How does a small protein grip a surface that mixes oily and polar chemistry? This site, on an alpha-1,2-fucosyltransferase from Meloidogyne, presents aromatic and aliphatic side chains among lysines, hydroxyls and exposed backbone. A partner has to cover the first kind without stranding the second. Our candidate is a 63-residue minibinder. Nothing here is measured: the structures are computed, and every effect on binding is a judgment drawn from how a structure prediction model rates the interface.

The target sequence is: MAKSKSKICQKCGFCGALLLNKSKEAIIKIKGNYLQSYKYFNNYIGEIKEFYKFKKNIQKGGESIAKKLFGNITKAFKFCVHIRRGDFIKIGQASKKQFTNKAINFLIPKLEKKFNQKNISIVLFGKDKNFINELEIDKKYKIYMPEINNSGVNMYFAINYCNAYLITASSSTFAWWIGFLMPEEVPIFYYNCHLECIHIKKKDYFLPKWKGINYNYLGKLKFV

The starting binder is: MPSPNSVIVILPDGEEIEVPKKELKPLMDGGIALWKDPKTNKEYILLPVRDNGELKQEAFELE

The predicted pose of the binder on its target:
Amino acid sequence: MAKSKSKICQKCGFCGALLLNKSKEAIIKIKGNYLQSYKYFNNYIGEIKEFYKFKKNIQKGGESIAKKLFGNITKAFKFCVHIRRGDFIKIGQASKKQFTNKAINFLIPKLEKKFNQKNISIVLFGKDKNFINELEIDKKYKIYMPEINNSGVNMYFAINYCNAYLITASSSTFAWWIGFLMPEEVPIFYYNCHLECIHIKKKDYFLPKWKGINYNYLGKLKFV
Amino acid sequence: MPSPNSVIVILPDGEEIEVPKKELKPLMDGGIALWKDPKTNKEYILLPVRDNGELKQEAFELE
């Protein structure tokens, strides 16, 4: 029992902020400089995952959407795919149709085997409906396309209703935060980008437990 | 001096700007919030930090 209280206090800067912030806004920071690597603030996010909850209005919003969307089919394994287009298109960082289609087809049989599932539902997150409608997904799978206009509600919904998660636009900070806050047991996959993410140090950005996917020399997908 | 209805936001490039508290949308316990910059339409997750005794909000762009 003392170890759980010591665990909170062992992260002295963040621990101090948790203990001192009785009004919910004060976090005491030991380092006064701006962060250069997600690894530095990763400890803060780990504490957030363990001890912090989403605000009630966000929880209610996400649960309302799930009830409307899934109804009586609440037990289906949900394979969630984050798709980003919009302003990413002109900078070459947007989700790509070929990769997205191939990655879904590559992952589904592996997820079916790993989780002993035969009725995987696919949940497609993204605002670009034309792109999503042009995806060539086998019609035997149930497909959901939630329309969520609030970023916090979207994060809560994905974090609480996805059983596996694929990031197709790996420079998307939004997709990254969703993946980072996912429960430990949820497998997370990402497009192991090359030129699209030359500005990212991939070892510092993608968590070690996440599995990268890209093409081999024959144009077939592999884990990397 | 401090504006009691504002917070200091540290943008990813290190620039500090003053943001009205009413523009922050609470996300999680511990003062974690979302903020959409009305000038750029960019959205950020804000993590409360303390810099030399001053409470500030470190911003991470969500796009």

What happens if we make the substitution M28G? The variant ranks lower than the starting design. Binder Met28, on strand 3, lies against target Ile48, Tyr52, Lys53 and Phe54; with glycine, the model cannot place the binder confidently. Removing the side chain probably uncovers this largely hydrophobic patch and loosens the strand.

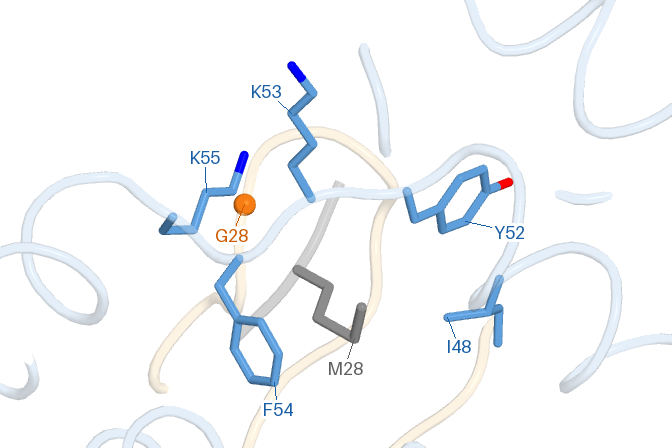
M28G overlaid on the earlier pose near target Ile48, Tyr52 and Phe54, with the old side chain gray, the new residue orange and the target blue. In every panel, a dashed line is a polar contact in that particular model; the text goes by what most predictions agree on, which may be fewer bonds.

How does P48F+E63D fare? It comes out behind in the prediction. Binder Pro48, on strand 5, has no lasting target contact, while the terminal Glu63 rests on target Phe88 and Thr173. The variant's placement is uncertain. A bulky ring could disturb the strand, or the shorter acid could suit Phe88 poorly; we cannot separate the two.

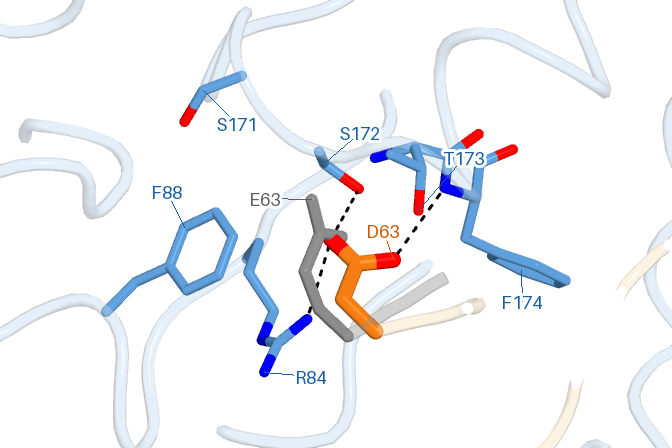
E63D beside target Arg84, Phe88 and Thr173.

What about G30D? The modelled interaction gets weaker. Binder Gly30 sits in a loop that only grazes target Tyr52, and aspartate leaves no reliable pose. The loop may need backbone angles that come easily only to glycine.

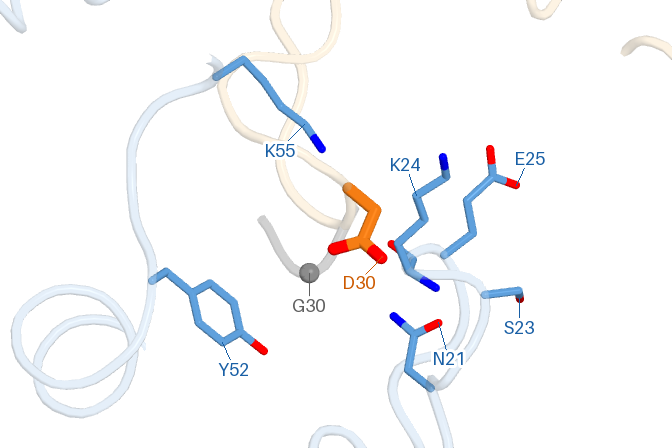
G30D overlaid on the earlier pose near target Tyr52 and Lys55.

And G14F? The ranking is essentially unchanged, so we keep the starting design. Neither residue at this strand 2 position holds a steady contact. The pose moves, parting binder Ile32 from target Tyr52 and binder Glu63 from target Phe88, with no evident cost.

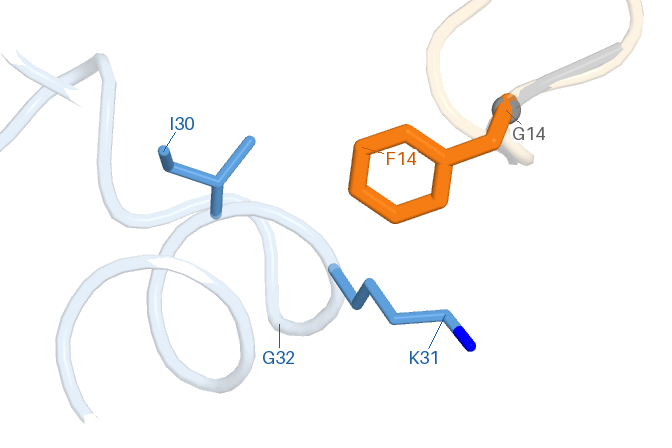
G14F near target Ile30, Lys31 and Gly32, with the old binder overlaid on the new pose.

What does I45L+F60W do? It is predicted to bind more tightly and becomes the best design so far. On binder strand 5, Leu45 meets target Trp177 just as isoleucine did. On strand 6, Phe60 touched target Phe41, whereas Trp60 reaches target Asn33, Leu35 and Trp177. As the pose adjusts, binder Leu27 gains target Ile58, and binder Glu63 pairs its backbone with that of target Phe174. Binder Asp29 gives up its contact with target Tyr52 and one hydrogen bond to the backbone of target Lys53. The broader ring plausibly covers more nonpolar surface, but neither substitution can take the credit alone.

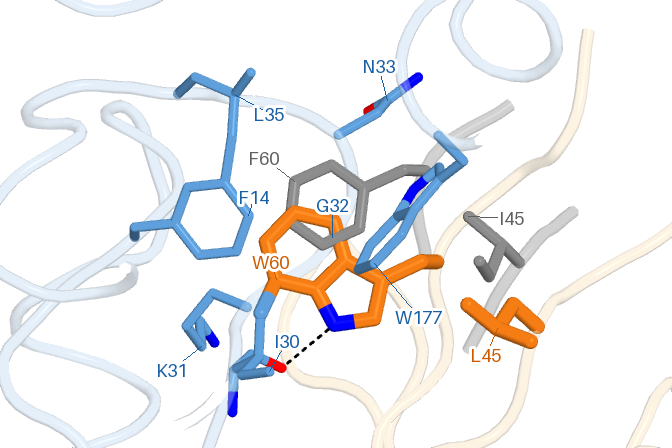
I45L+F60W with target Asn33, Leu35 and Trp177.

With that pair in place, what follows from E61P? The prediction hardly moves, and proline is not kept. Binder Glu61, on strand 6, makes a backbone hydrogen bond to target Thr173; proline merely brushes Thr173 and Trp177. Binder Glu63 also loses a backbone bond to target Arg84 in the shifted pose. Apparently neither bond is indispensable.

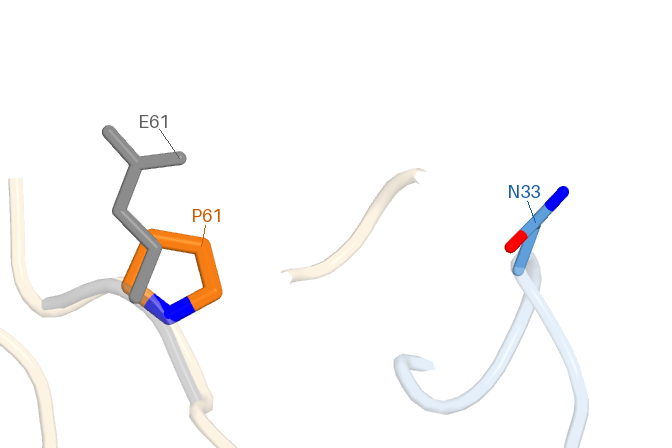
E61P near target Asn33.

Where does E43D leave us? It ranks far lower. Binder Glu43, on strand 5, hydrogen-bonds to target Ser151, and the aspartate variant has no dependable placement. The charge is the same but the side chain is one carbon shorter, which suggests that reach matters.

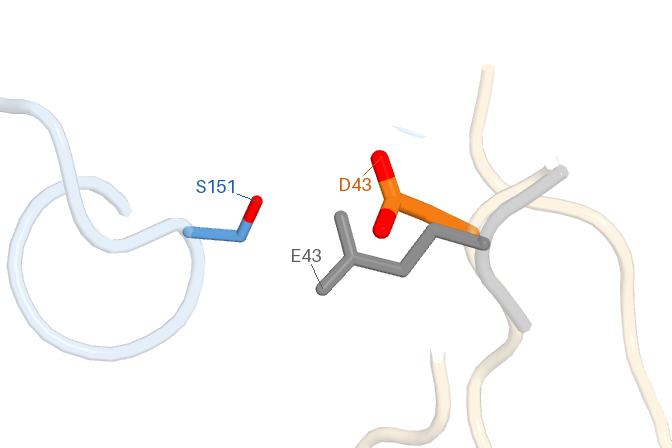
E43D beside target Ser151.

What would you expect from P12Q? It is predicted to bind much more weakly. Binder Pro12 occupies a loop that skims target Lys31, Gly32 and Asn33, and glutamine leaves the docking in doubt. Such light contacts explain little; proline's rigid ring may be holding the turn in shape.

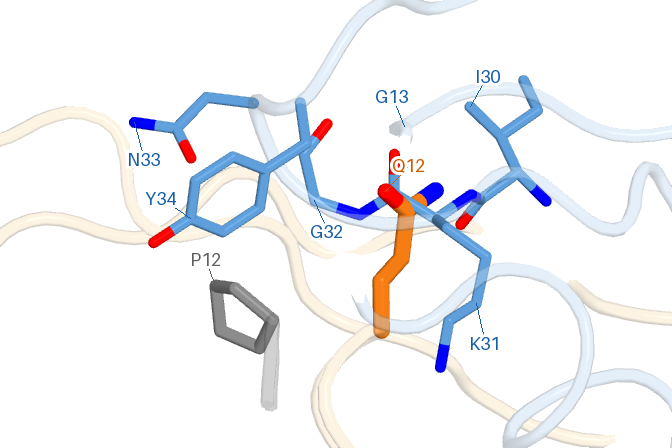
P12Q overlaid on the earlier pose near target Lys31, Gly32 and Asn33.

How about E63V? It comes out far ahead and is carried forward. Binder Glu63 lies on target Phe88 while its backbone hydrogen-bonds to target Arg84, Ser172, Thr173 and Phe174. Valine keeps all of this except the Arg84 bond and adds packing against Thr173. In the new pose, binder Asp29 recovers target Tyr52, and binder Trp60 leaves target Leu35. Since the backbone supplies the hydrogen bonds, a compact nonpolar side chain likely suits the neighboring aromatic ring better than an acid does.

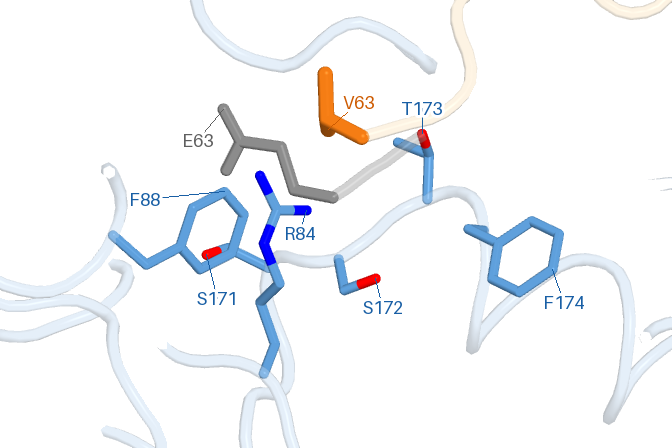
E63V among target Phe88, Ser172, Thr173 and Phe174.

Building on Val63, what does D13F+L47Q bring? The pair is expected to reduce affinity sharply. Binder Asp13, in a loop, has no persistent target contact, while Leu47, on strand 5, leans on target Trp177. No trustworthy pose emerges. A polar amide may be a poor partner for that ring, but either substitution could be responsible.

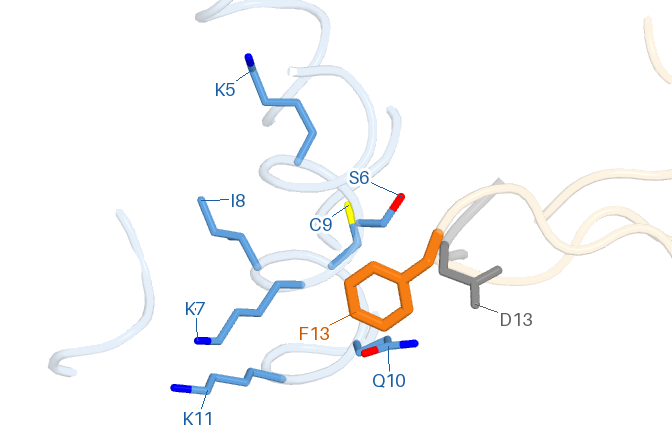
D13F overlaid on the earlier pose near target Lys5 through Lys11.

And D13V by itself? This variant ranks much lower, and the model cannot settle on its position. Binder Asp13 has no regular target contact to lose, so perhaps it stabilizes the binder's own turn in a way hydrophobic residues cannot. That would fit the Phe13 variant too, and it leaves the effect of L47Q unknown.

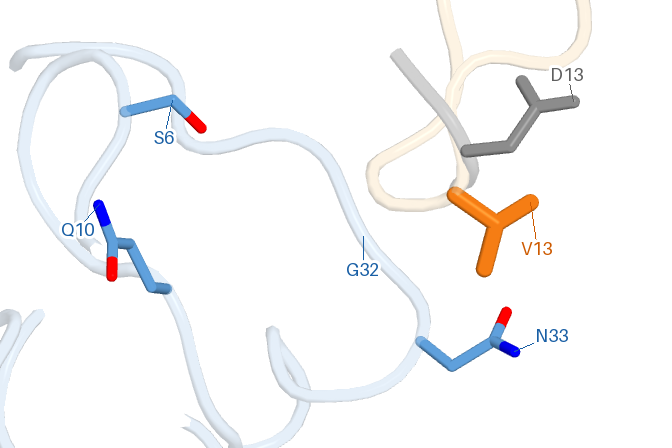
D13V near target Ser6, Gln10, Gly32 and Asn33.

What comes of L27K? The modelled interaction gets far weaker. Binder Leu27, on strand 3, nestles against target Phe54, Ile58 and Gly152, and pairs its backbone with target Lys55. With lysine the arrangement becomes uncertain, probably because burying a charge in this nonpolar hollow is costly.

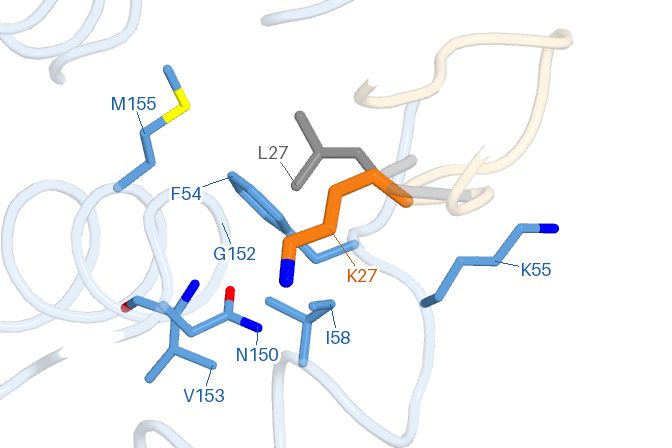
L27K overlaid on the earlier pose near target Phe54, Ile58 and Gly152.

What does the model make of L62I? It falls well behind the best design so far. Binder Leu62, in the tail, touches both target Phe174 and Trp177; isoleucine reaches only Phe174. The pose shifts, bringing binder Glu58 and Trp60 to target Tyr40, while binder Asp29 stops packing on target Lys53 and binder Trp60 leaves target Phe14. Branching nearer the backbone seems to give the wrong shape for spanning both rings.

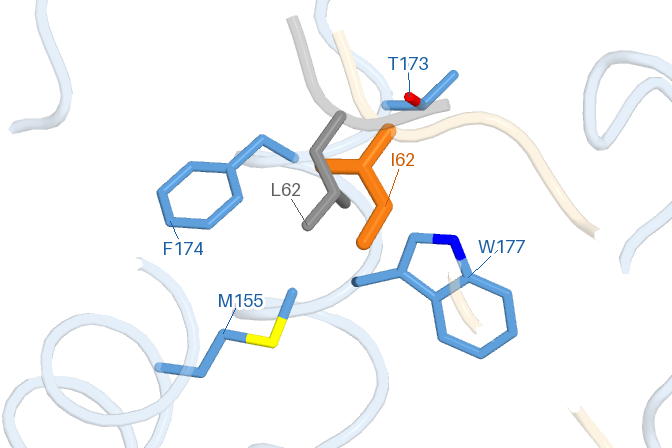
L62I beside target Phe174 and Trp177.

How does L27Q compare? It is predicted to bind far more weakly than the leucine design. Binder Leu27's fit against target Phe54, Ile58 and Gly152 again gives way to an unresolved pose. Glutamine is neutral, so the trouble with both replacements may be polarity rather than charge alone.

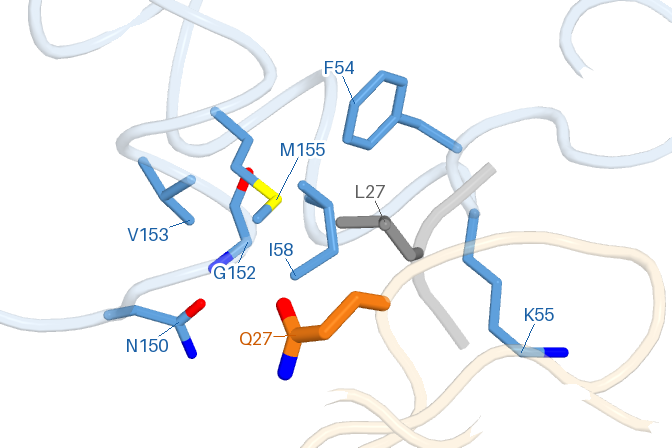
L27Q near target Phe54, Ile58 and Gly152.

What is the effect of E58D? The ranking drops steeply. Binder Glu58, on strand 6, makes only glancing contact with target Tyr34, yet aspartate leaves the complex poorly defined. The contacts do not explain this, though aspartate generally favors strands less than glutamate does.

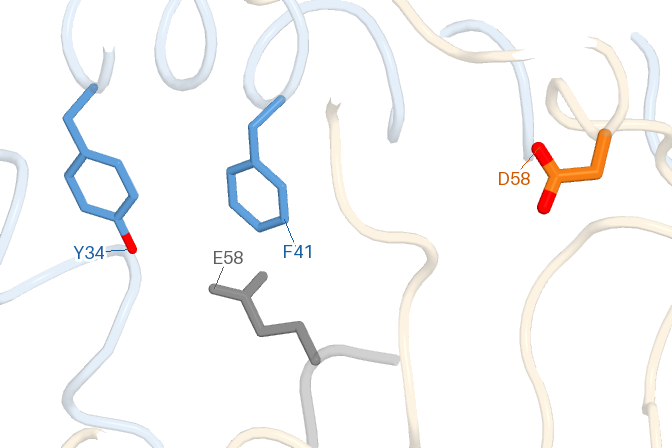
E58D overlaid on the earlier pose near target Tyr34 and Phe41.

And what of D51I? It is expected to enhance affinity, and we keep it. Neither residue at this strand 5 position touches the target consistently, although the pose shifts. The benefit may be indirect, with strand-favoring isoleucine steadying the binder's sheet.

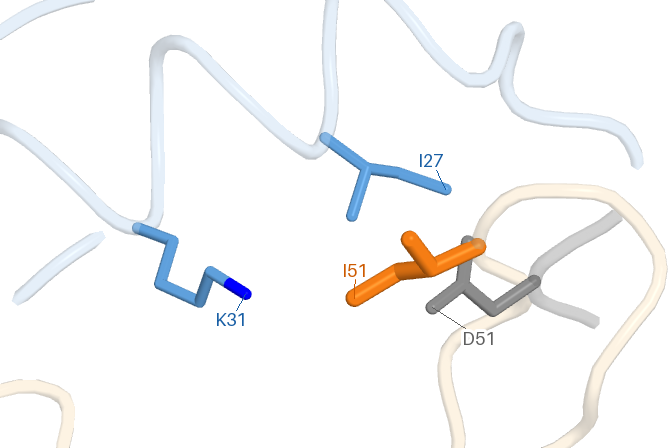
D51I near target Ile27 and Lys31.

That variant is the best overall. It carries I45L+D51I+F60W+E63V, ranks far higher than the start, and has a confidently modelled interface, in which binder Trp60 now rests on target Phe41.

Its sequence is: MPSPNSVIVILPDGEEIEVPKKELKPLMDGGIALWKDPKTNKEYLLLPVRINGELKQEAWELV

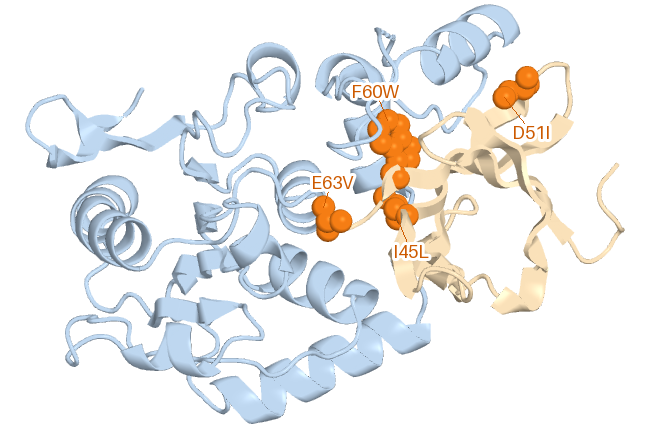
The whole final complex, with the target pale blue, the binder pale orange and the side chains that differ from the start as orange spheres.

So what does this target want? The predictions favor two hydrophobic anchors, each secured by backbone hydrogen bonds. In one, binder Leu27 and Met28 cover target Phe54, Gly152 and Tyr52, while binder Leu27 and Asp29 pair with the backbone of target Lys55 and Lys53, and Asp29 forms a salt bridge to Lys55. In the other, binder Leu45, Leu47, Trp60 and Leu62 cover target Phe41, Phe174 and Trp177, and a small nonpolar Val63 sits on target Phe88 with its backbone bonded to target Ser172 through Phe174. Binder Glu43 supplies an acid long enough to reach target Ser151.

On the binder, the predictions argue against polar residues at 27, stripping the side chain from 28, isoleucine at 62, and shorter acids at 43 or 58. They also favor keeping Pro12, Asp13 and Gly30 and placing isoleucine at 51, positions that touch the target lightly or not at all but may shape the scaffold that presents both anchors.